The target is a VRR-NUC domain-containing protein: MREKEIEQQLIRAVRCLGGWCLKWTSPSLTGIPDRIVLLPGGKLAFVEVKAPGHKPRKLQQKRINQLQSLDFKCFVLDSTEDISRILEEVIRDGV

The starting binder is a nanobody, numbered here sequentially rather than by an antibody scheme: QWQLVESGGGLVQAGGSLRLSCTASGFTIRDDPLGWYRQTAGNEREWVALILSSGSTRYADSVKGRFTISRDNAKNTVYLQMNSLKPEDTAVYYCTATGFRDGGYDKPYWGQGTPVTVSS

Backbone model:
Amino acid sequence: MREKEIEQQLIRAVRCLGGWCLKWTSPSLTGIPDRIVLLPGGKLAFVEVKAPGHKPRKLQQKRINQLQSLDFKCFVLDSTEDISRILEEVIRDGV
Amino acid sequence: QWQLVESGGGLVQAGGSLRLSCTASGFTIRDDPLGWYRQTAGNEREWVALILSSGSTRYADSVKGRFTISRDNAKNTVYLQMNSLKPEDTAVYYCTATGFRDGGYDKPYWGQGTPVTVSS
Repeated sequence: MREKEIEQQLIRAVRCLGGWCLKWTSPSLTGIPDRIVLLPGGKLAFVEVKAPGHKPRKLQQKRINQLQSLDFKCFVLDSTEDISRILEEVIRDGV
Repeated sequence: QWQLVESGGGLVQAGGSLRLSCTASGFTIRDDPLGWYRQTAGNEREWVALILSSGSTRYADSVKGRFTISRDNAKNTVYLQMNSLKPEDTAVYYCTATGFRDGGYDKPYWGQGTPVTVSS
């Protein structure tokens, strides 16, 4: 399964739950996660999508750690089987 | 093989109640977040409610206090209890699931919809 297919499934799943899965970039900061996931109830997470078994590059992992130090949820997604679990965790956290 | 089938829609007077059901087949909903959407003629689908596997719920502002989402994992079914219905609730109602565990890429995660008409 390719990274693009996993990303498409994430986008669909987020829409099914009433959310937006947005691509974002920052011209002043490289290596940020590819996707912001917004879900009902003001829930937000950053998601880095990878092909199966692939890991974030060193800079990407640094950015994930920086976001986590601000208490944002960050996930590395490399399998469609994890999508439901990740979205459940995003919705549940901060209740 | 994955299906979501909604039922329970119909014609009801304003102030009345309906209970919608959505049964999944070909996959289990046990660990999935589930939701309901609705669509009026000429408009995009509008999110209505979601329920987590834990039972926690969220609702659109337009339906809070009137609609209740629930799940029965043993029956592989999600419900939407709709009370105090208004003509503005007239729409086709769709359930959704996020069950991607077995690669449902070629199946929509929407049911076919169940129409609800609320007459004044």

The site is mostly helical. One target stretch presents Gln9, Arg12, Ala13, Cys16 and Leu17, another presents Ile83, Ser84, Glu88 and Ile91, and loops add Gly18 and Pro40. The nanobody meets this surface with all three CDRs and its framework residues Tyr37 and Trp47. Nothing here is measured: every structure and every effect on binding is a computed prediction.

Each variant is compared with the parent sequence, meaning the best design so far. The first is Phe100→Glu in CDR3, where the ring lies against target Gln9, Ala13, Thr80 and Ile83. Predicted affinity decreases, and the variant has no reliable placement. A carboxylate probably suits this partly nonpolar patch poorly.

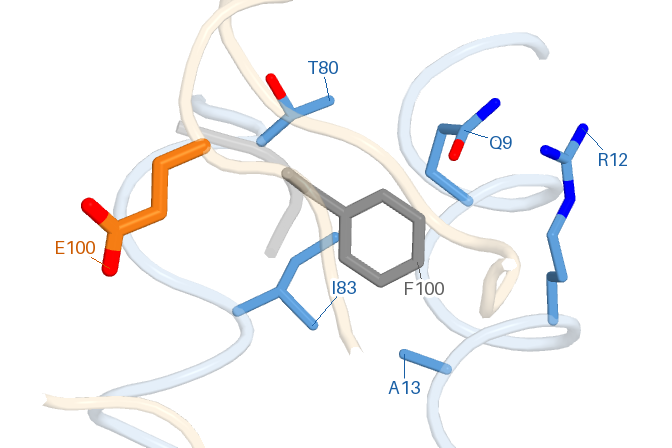
Phe100→Glu, with the old side chain in gray, the new one in orange, and target Gln9, Arg12, Ala13, Thr80 and Ile83 in blue. Each close-up shows one of several predicted models, with close polar atoms joined by dashes; a bond that most other predictions lack is treated as absent in the text.

In CDR1, Pro33→Asp replaces a residue resting on target Leu17. The change is predicted to weaken binding and leaves the binding mode uncertain. Aspartate lacks proline's rigid, nonpolar ring, which may be the better neighbor for leucine.

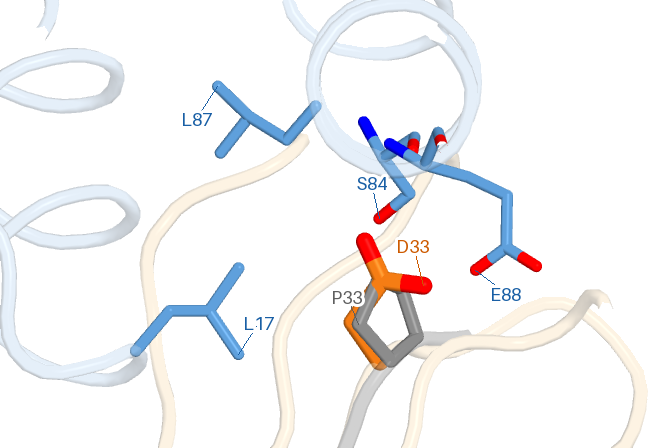
Pro33→Asp with target Leu17, Ser84, Leu87 and Glu88.

Asp32→Trp alters the adjacent binder residue, which only grazes target Ser84. It is predicted to destabilize the complex. No dependable structure emerges, and so slight an original contact does not explain the loss.

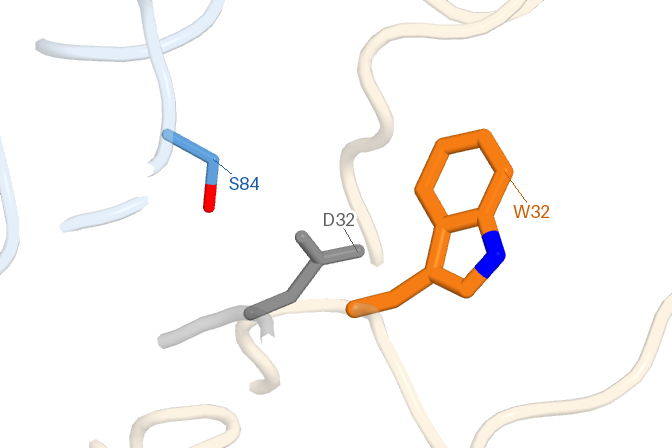
Asp32→Trp with target Ser84.

Ala97→Met lengthens a CDR3 side chain in marginal contact with target Cys16. Predicted affinity decreases, with the new contacts unresolved. Methionine might crowd the nanobody's own structure, but the interface offers no clear reason.

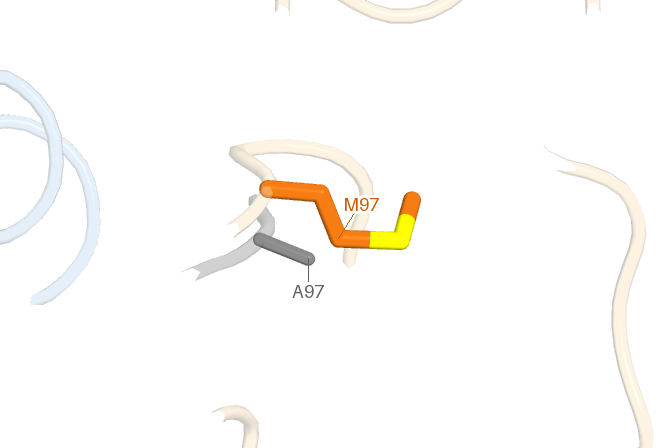
Ala97→Met in the binder.

In CDR2, Leu52→His changes a side chain lying against target Glu88 and Ile91. This is predicted to weaken binding. The nanobody cannot be placed with confidence, and a polar imidazole is plausibly a poor substitute for leucine beside isoleucine.

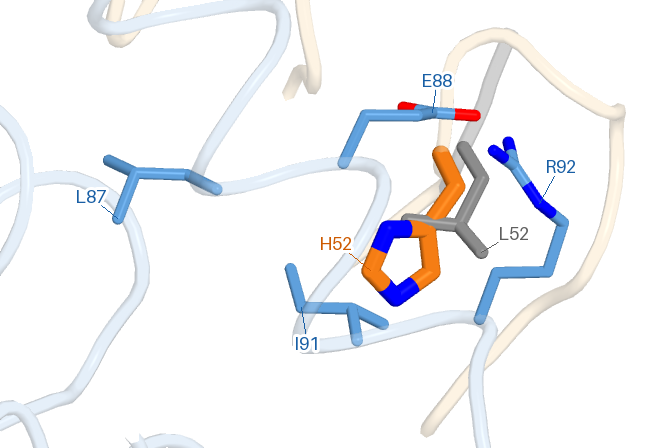
Leu52→His with target Leu87, Glu88, Ile91 and Arg92.

Thr96→Ser removes a methyl group from a CDR3 residue that touches target Cys16 and hydrogen-bonds to its backbone. The change is predicted to destabilize the complex, whose geometry becomes uncertain. Since serine keeps the hydroxyl, the methyl may provide packing or orient that group.

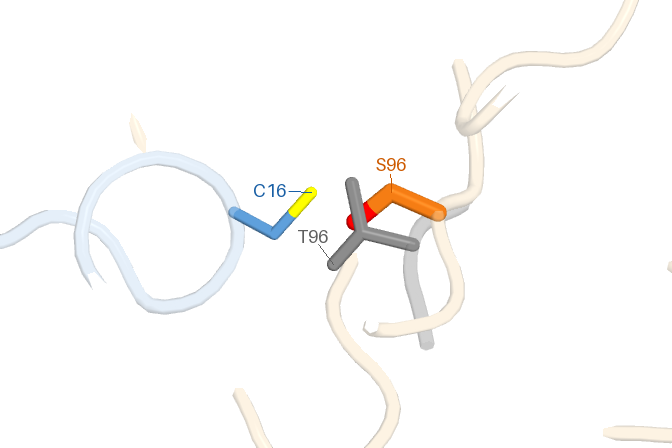
Thr96→Ser with target Cys16.

Nearby, Thr98→Ala trims a side chain that sits on target Ala13. Predicted affinity increases, and this variant becomes the parent sequence. Ala98 keeps that contact and adds a backbone hydrogen bond to target Arg12, while binder Tyr109 reaches target Cys16. The smaller residue probably lets the loop settle closer to the helix.

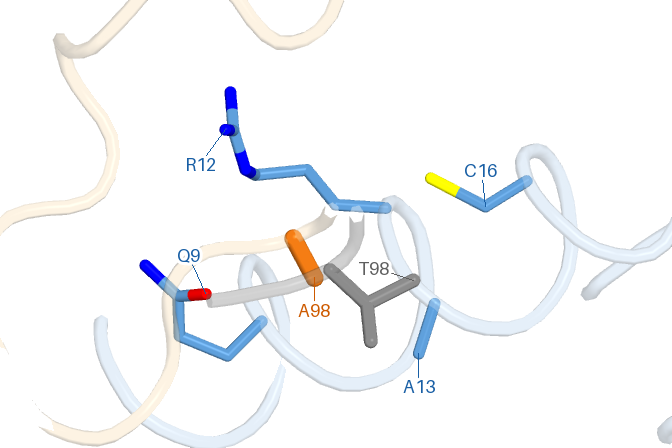
Thr98→Ala with target Gln9, Arg12, Ala13 and Cys16.

Lys107→Leu alters a CDR3 residue whose backbone hydrogen-bonds to target Arg12. It is predicted to weaken binding greatly, and no trustworthy arrangement results. Leucine could make the same backbone bond, so that contact alone cannot account for the effect.

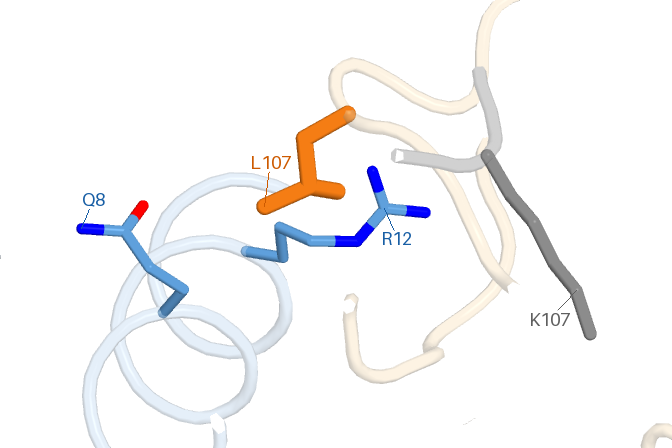
Lys107→Leu with target Gln8 and Arg12.

Next is Ser53→Pro in CDR2. The serine hydrogen-bonds to target Glu88 in the starting design but has no consistent partner in the parent sequence. The change is predicted to stabilize the complex and is carried forward. Pro53 rests on target Ser84 and binder Pro108 meets target Arg15, although binder Tyr109 leaves target Arg12 and Cys16. Proline may stiffen the loop while adding a small packing surface.

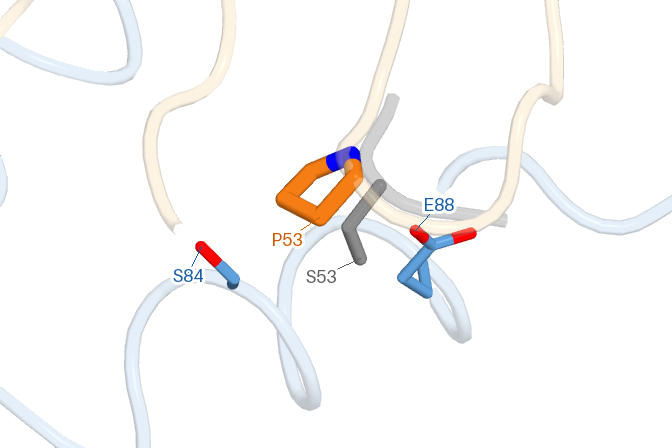
Ser53→Pro with target Ser84 and Glu88.

Leu52→His is tried on this new background, where the leucine touches target Leu17 as well as Glu88 and Ile91. Predicted affinity decreases sharply, again without a credible binding mode. This suggests that the position needs a nonpolar side chain between the two target helices.

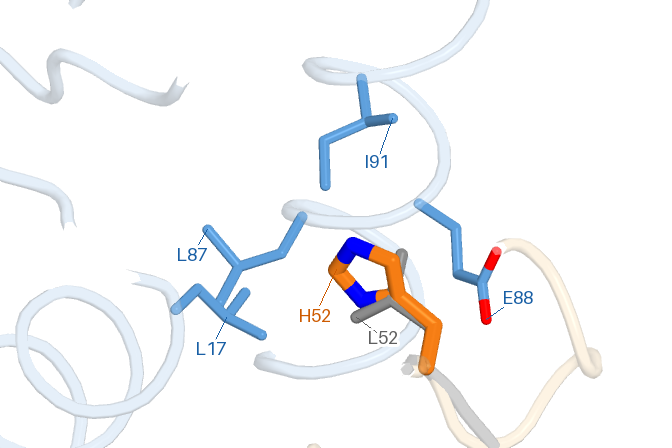
Leu52→His with target Leu17, Leu87, Glu88 and Ile91.

Arg58→Ala removes a CDR2 side chain with mixed interactions. It forms a salt bridge with target Asp93, touches target Ile91 and hydrogen-bonds to its backbone, but also lies near the target's positively charged Lys43. Predicted affinity is essentially unchanged, and the parent sequence keeps arginine. The variant docks differently, with Ala58 against target Ser84 and Glu88. Relief from repulsion may offset the lost bonds, though the shift makes this hard to judge.

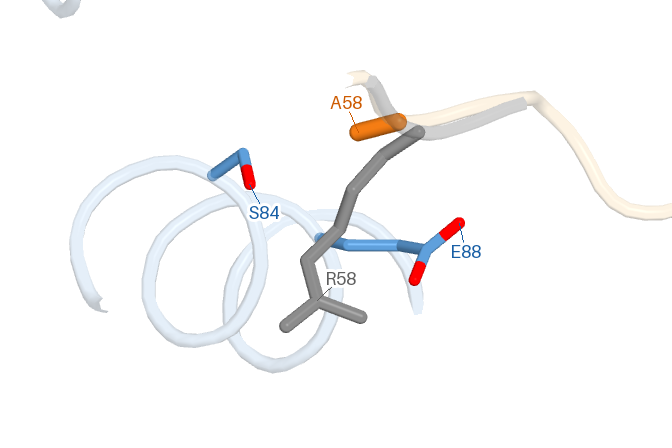
Arg58→Ala with target Ser84 and Glu88.

Leu52→Phe puts an aromatic ring where leucine meets target Leu17, Glu88 and Ile91. It is predicted to destabilize the complex severely. The ring keeps those partners and adds target Leu87, but contacts shift elsewhere. Binder Pro33 and Tyr37 gain interactions, whereas binder Trp47, Pro53 and Phe100 lose their packing against target Leu17, Ser84 and Ala13, respectively. The extra bulk seems to disturb the wider fit, so nonpolar character alone is not enough.

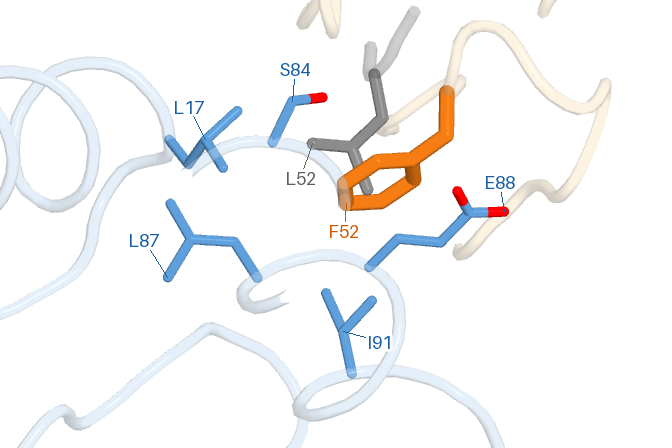
Leu52→Phe with target Leu17, Ser84, Leu87, Glu88 and Ile91.

Pro33→Ala substitutes a methyl group for the ring on target Leu17. Predicted affinity decreases steeply, and the interface is left ill-defined. Alanine adds no charge, which points to proline's shape or backbone restraint as the missing feature.

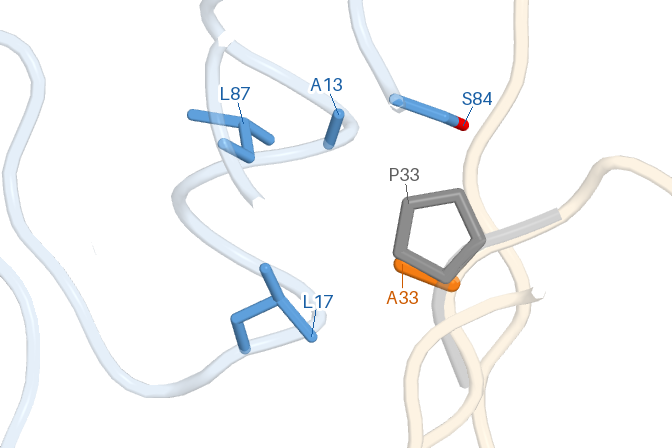
Pro33→Ala with target Ala13, Leu17, Ser84 and Leu87.

In CDR3, Tyr105→Ser shrinks a residue that leans on target Arg12 and also hydrogen-bonds to it through the binder backbone. The change is predicted to strengthen binding and joins the parent sequence. Ser105 retains the hydrogen bond, binder Asp106 now meets target Gln8 and Ile11, and binder Leu52 reaches target Leu87. Removing the ring may give neighboring residues room to fit more closely.

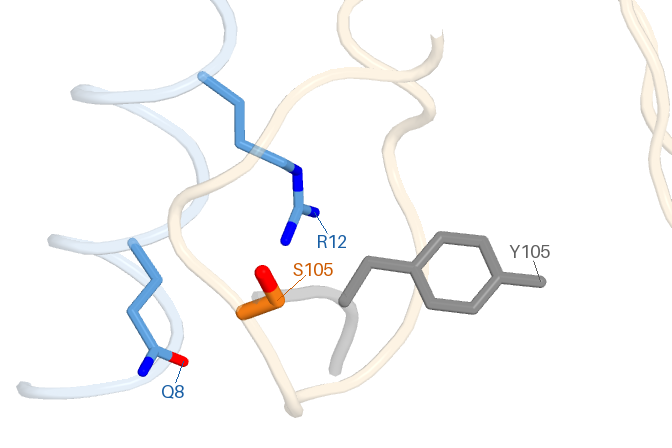
Tyr105→Ser with target Gln8 and Arg12.

Pro33→Met places a longer nonpolar chain where proline now touches target Ala13 and Leu17. This is predicted to weaken binding markedly. Methionine contacts target Leu17, Ser84 and Leu87, and CDR3 gains some interactions. However, binder Leu52 and Pro53 lose target Leu87 and Ser84, and binder Trp47 loses a hydrogen bond to the target backbone. Methionine appears to displace its neighbors and, like aspartate and alanine, lacks the compact ring.

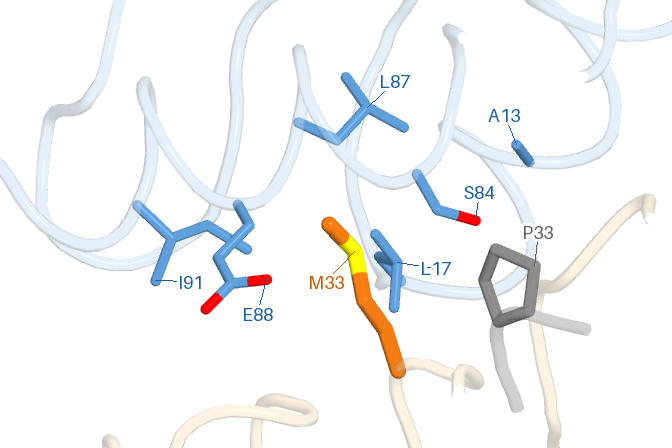
Pro33→Met with target Ala13, Leu17, Ser84 and Leu87.

Phe100→Gly deletes the side chain covering target Gln9, Ala13 and Ile83. Predicted affinity decreases greatly. Glycine merely brushes target Arg12, and binder Ala98 and Gly99 lose their backbone hydrogen bonds to that arginine, although binder Thr96 gains one to target Cys16. Together with the glutamate variant, this suggests that the ring anchors CDR3.

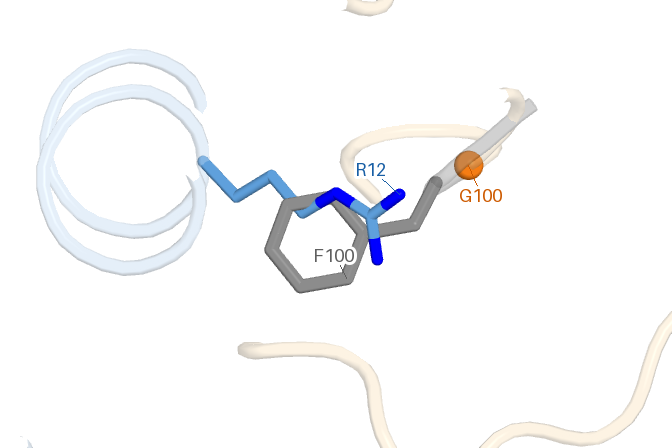
Phe100→Gly with target Arg12.

The best design combines Thr98→Ala, Ser53→Pro and Tyr105→Ser: QWQLVESGGGLVQAGGSLRLSCTASGFTIRDDPLGWYRQTAGNEREWVALILPSGSTRYADSVKGRFTISRDNAKNTVYLQMNSLKPEDTAVYYCTAAGFRDGGSDKPYWGQGTPVTVSS

Its predicted affinity increases greatly over the start, though the modelled interface is only moderately certain.

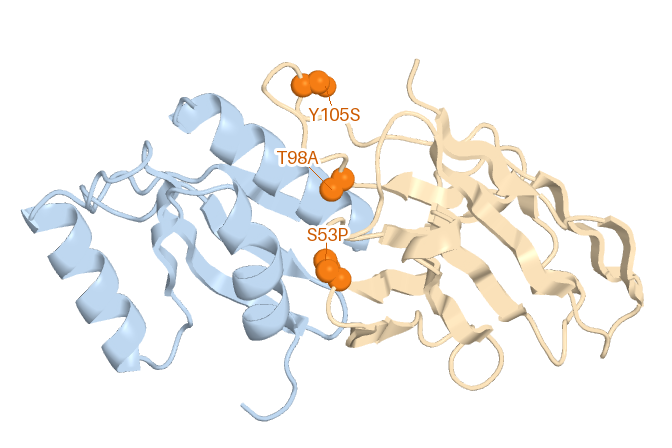
The final complex, with the target in pale blue, the binder in pale orange and the changed side chains as orange spheres.

Against this target, the predictions favor a closely fitted nonpolar core. Binder Phe100 supplies a ring over target Ala13 and Ile83, binder Pro33 a compact, rigid contact with target Leu17, and binder Leu52 a medium-sized aliphatic chain between target Leu17 and Ile91. Threonine is preferred to serine at binder position 96, beside target Cys16. Framework Tyr37 and Trp47 also line the interface but are untested.

Around that core, the predictions favor proline at binder position 53 and small side chains at 98 and 105, where the CDR3 backbone hydrogen-bonds to target Arg12. Binder Arg58 appears replaceable, albeit with altered docking. The changes they disfavor are replacing Pro33 or Phe100, putting a polar or larger ring at 52, adding bulk at 32 or 97, and exchanging Lys107 for leucine.